# Fitting a nanobody to a helical patch on ribonuclease VapC

This site on ribonuclease VapC, from an Actinomycetes bacterium, mixes aromatic and aliphatic side chains with charged groups across helices and adjoining loops. A binder must cover the oily surface without leaving those charges stripped of water and unpaired. All structures and binding outcomes here were computed, not measured.

Target: MKGLVLDASLALEWFSDAASPASLAKRALLDEHVVLVPHLWRFEVMNAVTVWLRRGAVTQAHASWLLTELLSLPFAVVEEGDPEAILGLAHEHRLTACDAAYLHVAMMSGEPLATLDRALHKAAIAVGVTCL

Starting nanobody: QVQLQESGGGLVQAGGSLRLSCAASGTTIRYLVMGWYRQAPGKEREFVAAIGWLGAANYADSVKGRFTISRDNAKNTVYLQMNSLKPEDTAVYYCAVGDTSWLPLRGPDYWGQGTQVTVSS

Backbone model:
Amino acid sequence: MKGLVLDASLALEWFSDAASPASLAKRALLDEHVVLVPHLWRFEVMNAVTVWLRRGAVTQAHASWLLTELLSLPFAVVEEGDPEAILGLAHEHRLTACDAAYLHVAMMSGEPLATLDRALHKAAIAVGVTCL
Amino acid sequence: QVQLQESGGGLVQAGGSLRLSCAASGTTIRYLVMGWYRQAPGKEREFVAAIGWLGAANYADSVKGRFTISRDNAKNTVYLQMNSLKPEDTAVYYCAVGDTSWLPLRGPDYWGQGTQVTVSS
């Protein structure tokens, strides 16, 4: 089965109240790929659920359920690699360090990247990473 | 379009068990949130249970420990195992589906026709 690096914002959108048809269609990628994510994925999940709670969008019981579902996604957590390389990617392509970590995992693994974020997509193309 | 068909309802004595089934057609349930709701005579429809597409379950407090929701994606079917039934569980039970895990808060996108469960004292 082929590998794929999945942008956190795409996976988080699947569980949001405003998920787009385009993002939902990309769930099918899980059937054909082993999904790789950096360790920061868990914190991105916790942060997203915290934001939803703070805004009053979900109850605590609903938040706990969403957290369980998100952390049950069949993602393989991998090492992000060299912090200096990630810093260089973030600076050169005007990405956050978090987004650059996903891009760096794609570069090291040689796997494509799935994202709907235009800046991350553009950066991926510039460094020769295939986007799905 | 999406169609949901419940089965397994009926008359049962208090303390008994029933298993409801909901077969979906017109789409795969692989990525869908599935749920059960119920409506007792003279009451509003209320949430009973939901199961996310990755298998985590969420239950109304009134049924926790007695009811179990499960899914079988290969059969495109969701189940509700109801144990230790009480007369207050008497209601029409509806299968429900939505695209997101917001189903318990926002309500489902599609409903089944319902199946009657009657628990005699």

Numbering runs sequentially along each chain, not by an antibody scheme. Each mutant changed one binder residue in the template, the best design up to that point.

## L54G

With L54G, the binder likely ranked below the template. In CDR2, L54 had rested against target E69, S72 and L73. Glycine kept only the backbone hydrogen bond to E69, and binder W102 also lost contacts, including its hydrogen bond to the target F15 backbone. Leucine probably supplied both nonpolar cover and loop stiffness.

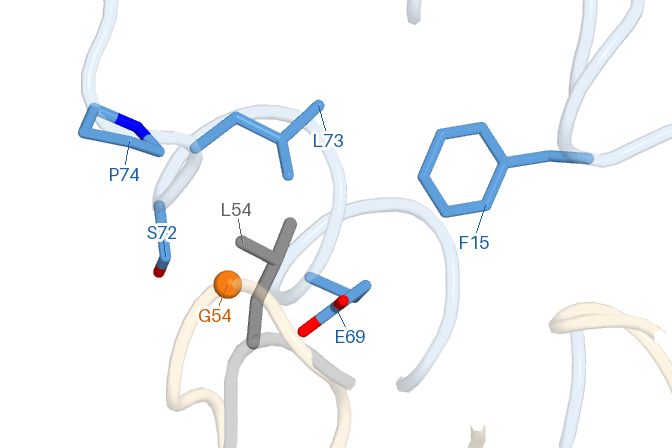
L54G near target E69, S72 and L73, with the old side chain gray, the new one orange and target residues blue. Throughout, dashed lines are the polar contacts of just the one model drawn; the discussion ignores those that don't recur across predictions.

## L105R

L105R pushed predicted binding sharply downward. L105, in CDR3, had lain against target V58 and H62, whereas the arginine mutant could not be placed reliably. A long, charged side chain may have suited this largely nonpolar contact poorly.

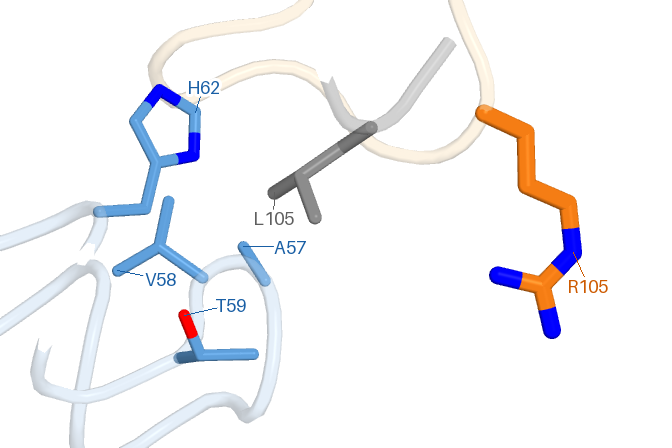
L105R, laid onto the earlier design's pose, near target V58 and H62.

## N58Y

Engineered into the template, N58Y tightened modelled binding. The CDR2 asparagine had touched only target W65, while tyrosine also reached A61 and H62. Its broad ring presumably covered more of that helix face. This mutant became the template.

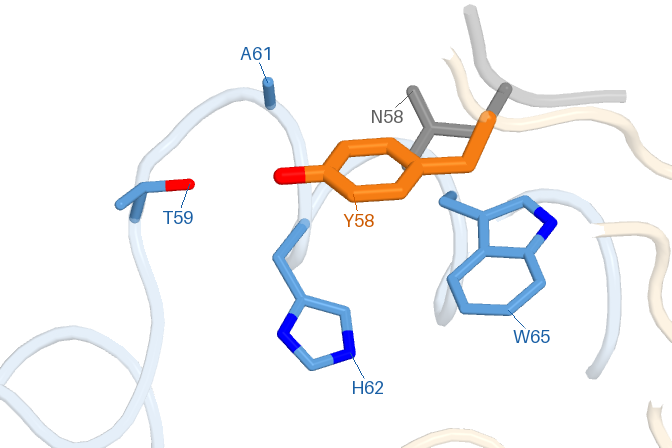
N58Y beside target A61, H62 and W65.

## A56F

A56F was predicted to be an affinity-reducing change. A56, in CDR2, had sat against target T68 and E69, with backbone hydrogen bonds to W65 and E69. Phenylalanine reached S72, and binder S101 gained a bond to E69, but binder residues 53, 54 and 56 lost their backbone bonds to that glutamate. The ring probably displaced the loop.

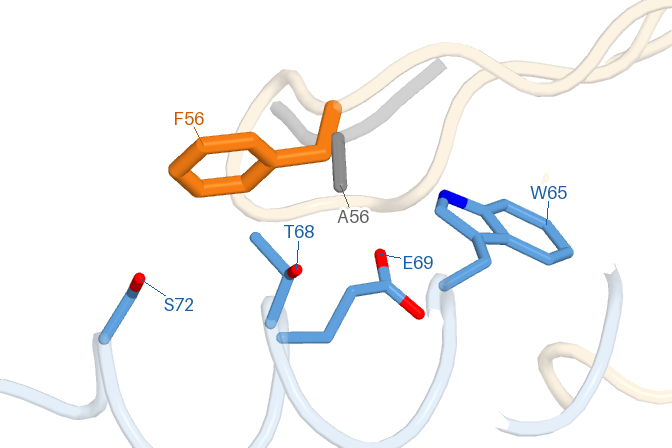
A56F beside target W65, T68, E69 and S72.

## D99N

With D99N, the binder likely ranked alongside the template. D99, in CDR3, had contacted target L24 and formed a salt bridge with R27. Neutral asparagine only grazed R27, suggesting that the ion pair had offered little net benefit.

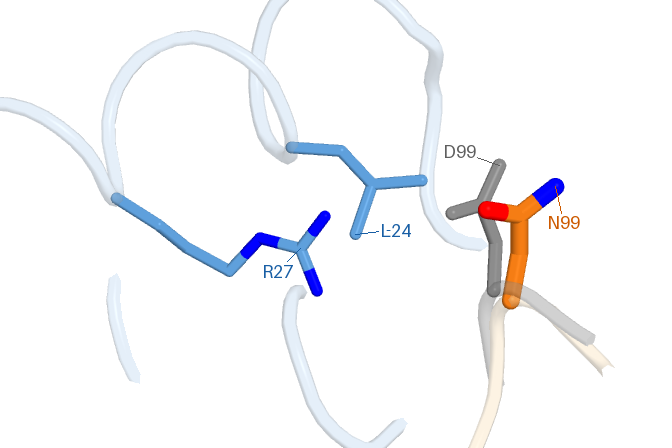
D99N near target L24 and R27.

## D99L

D99L left predicted binding about where it was. Leucine also gave up the salt bridge and merely brushed target L24 and R27, so its nonpolar bulk apparently found little to cover.

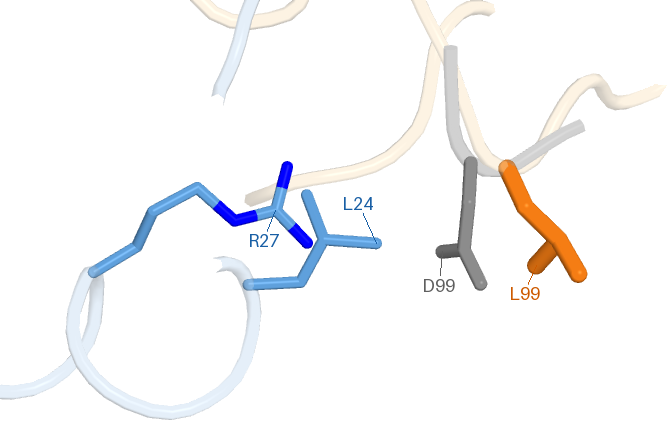
D99L near target L24 and R27.

## W53F

Introduced into the template, W53F greatly loosened modelled binding. The CDR2 tryptophan had nestled among target W14, F15, R27, L30 and L73. Phenylalanine lost W14 and L73, while hydrogen bonds from binder Y31 to the target R27 backbone and from binder G55 to E69 disappeared. The smaller ring probably underfilled this hydrophobic pocket.

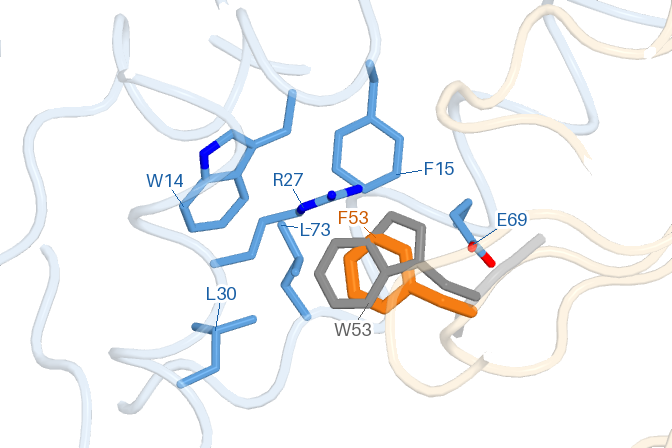
W53F among target W14, F15, R27, L30 and L73.

## Y58W

In the computed complex, Y58W was an affinity-reducing change. Like tyrosine, tryptophan met target A61, H62 and W65. Binder T100 gained a hydrogen bond to the target W14 backbone, but binder Y31 lost contacts with R27 and A28, and binder A50 left W65. The larger ring may have shifted the binder's seating.

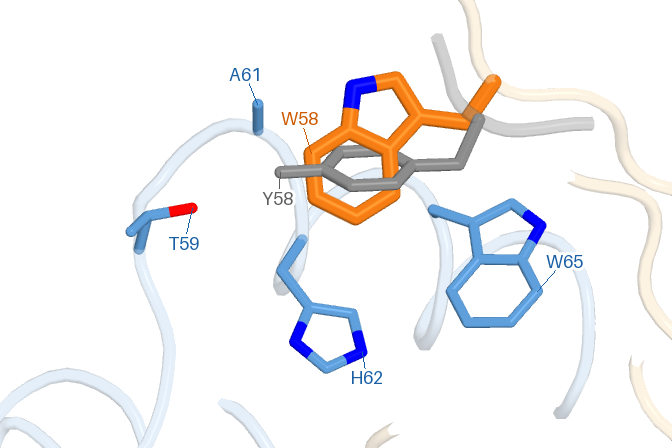
Y58W beside target A61, H62 and W65.

## D99K

With D99K, the binder likely ranked above the template. Lysine gave up aspartate's L24 contact and R27 salt bridge, and hardly met target R27, so the contacts did not explain the gain. Since neutral replacements had made little difference, longer-range attraction to the target's acidic groups was one possibility. D99K was carried forward with N58Y.

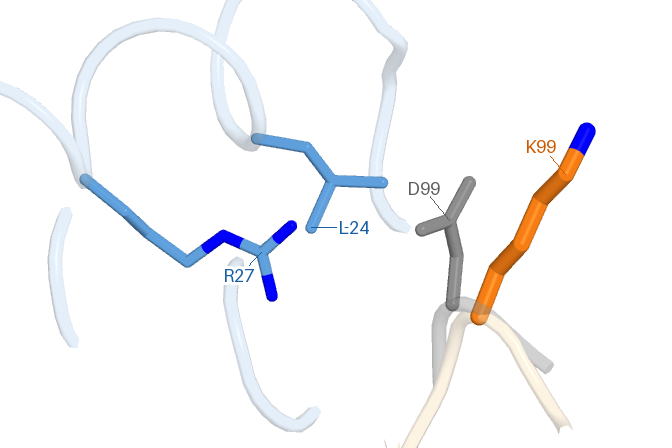
D99K near target L24 and R27.

## A50V

A50V moved predicted binding downward. Both alanine and valine at this CDR2 position touched target W65, but binder Y58 lost its contact with H62. The branched side chain may have crowded the nearby tyrosine.

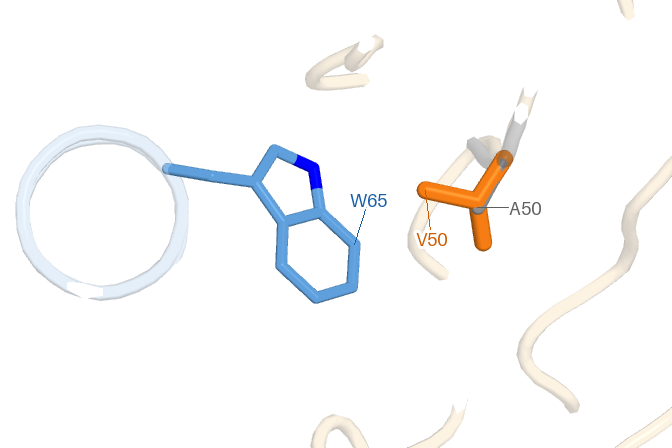
A50V beside target W65.

## T100I

Built into the template, T100I weakened modelled binding severely. T100, in CDR3, had only skimmed target S16, whereas isoleucine pressed against D17 and L24. The added contacts did not readily explain the loss, although nonpolar bulk could have deprived the D17 carboxylate of water.

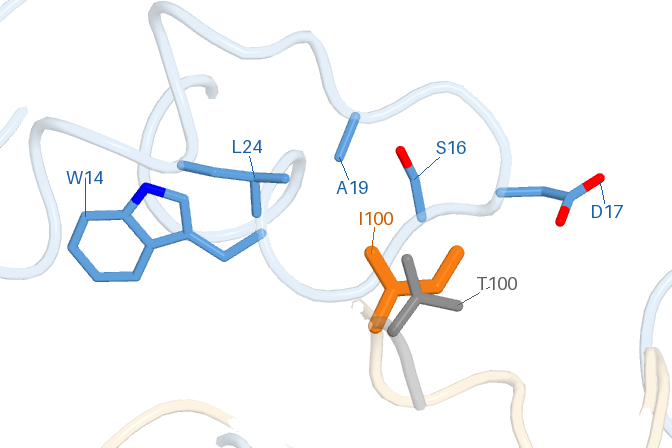
T100I near target S16, D17 and L24.

## P104Y

P104Y was predicted to be a strongly affinity-reducing change. The CDR3 proline had rested on target W65, while tyrosine found no stable partner. Binder S101 and W102 lost interactions with H62, and binder R106 lost its salt bridge to D17. Proline restricts the backbone and had probably held the loop in shape.

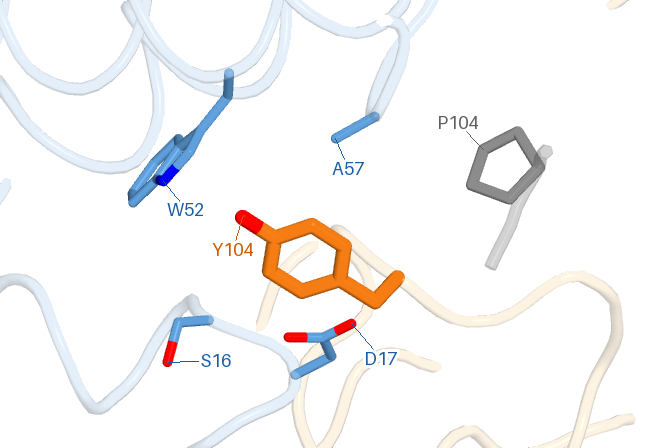
P104Y, with the old binder laid onto the new pose, near target S16, D17, W52 and A57.

## R106H

With R106H, the binder likely ranked below the template. R106, in CDR3, had formed a salt bridge with D17 in a target loop. Histidine, shorter and mostly uncharged at neutral pH, scarcely reached it, and the lost ion pair plausibly accounted for the decline.

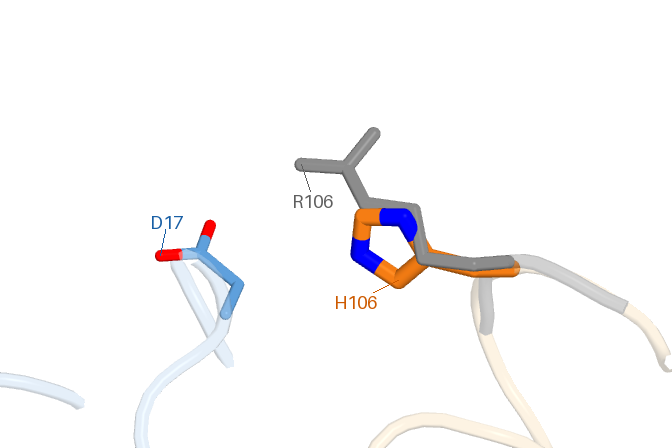
R106H near target D17.

## V33K

V33K drove predicted binding far downward. V33, in CDR1, had sat against target W65, and the lysine mutant yielded no trustworthy binding arrangement. Burying a charge in this nonpolar contact was probably costly.

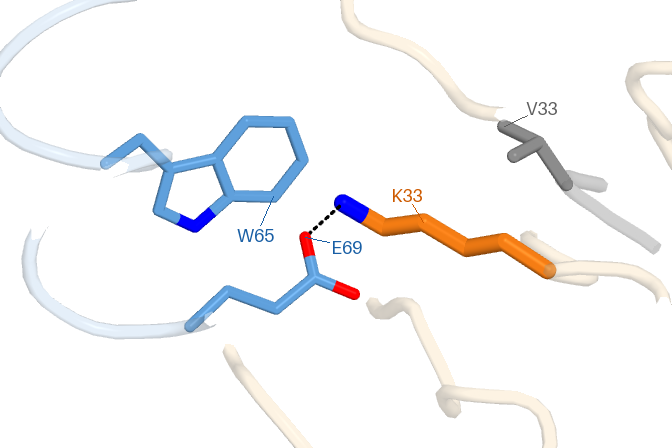
V33K near target W65 and E69.

## I51V

Engineered into the template, I51V preserved modelled binding. Both residues at this CDR2 position were only marginally in touch with target W65, so removing a methyl group apparently mattered little.

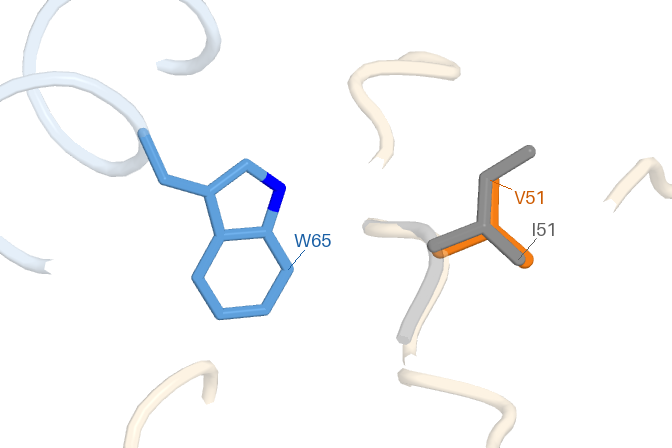
I51V near target W65.

## S101M

For the modelled complex, S101M was an affinity-enhancing change. S101, in CDR3, had touched target W65 and made a backbone hydrogen bond to H62. Methionine kept both and extended to F15, L66 and E69. Binder W102 gained contact with target W52, although binder L54 left F15 and L105 left V58. The flexible, nonpolar chain probably filled space that serine had left empty. The change was kept.

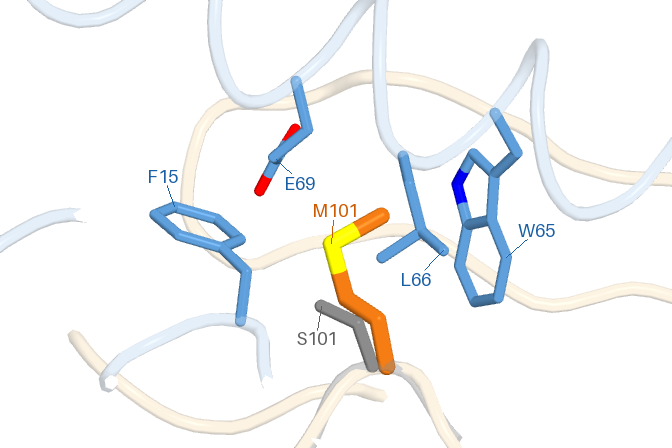
S101M among target F15, W65, L66 and E69.

## The resulting design

The best design, N58Y/D99K/S101M, was predicted to bind far better than the starting nanobody, with a confidently modelled interface.

Final sequence: QVQLQESGGGLVQAGGSLRLSCAASGTTIRYLVMGWYRQAPGKEREFVAAIGWLGAAYYADSVKGRFTISRDNAKNTVYLQMNSLKPEDTAVYYCAVGKTMWLPLRGPDYWGQGTQVTVSS

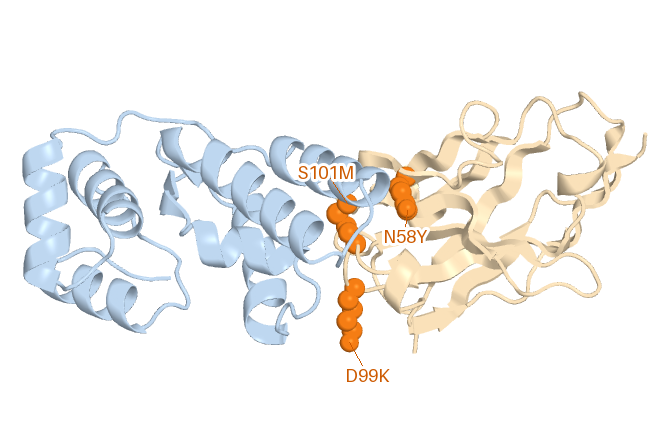
The whole final complex, with the target pale blue, the binder pale orange and side chains that differ from the start as orange spheres.

## What this target wants

The predictions favored close, nonpolar cover around target W65, supplied by binder V33, A50, Y58, M101 and P104. Size mattered: alanine beat valine at 50, tyrosine beat asparagine and tryptophan at 58, and methionine beat serine at 101. Nearby, they favored tryptophan at binder 53 in the pocket lined by target W14, F15 and L73, leucine at 54, and a small residue at 56 that let the CDR2 backbone bond to E69.

Among charges, arginine was preferred at binder 106, opposite target D17, and lysine at 99, for reasons that remained unclear. Binder R30 and Y31 engaged target D31, and W102 spanned the target loops, but these positions were never varied.

The predictions argued against positive charge at binder 33 or 105, extra bulk at 50, 56 or 100, smaller side chains at 53 or 54, and exchanging P104 for a large aromatic. Added contact tended to help when the surrounding interactions largely survived.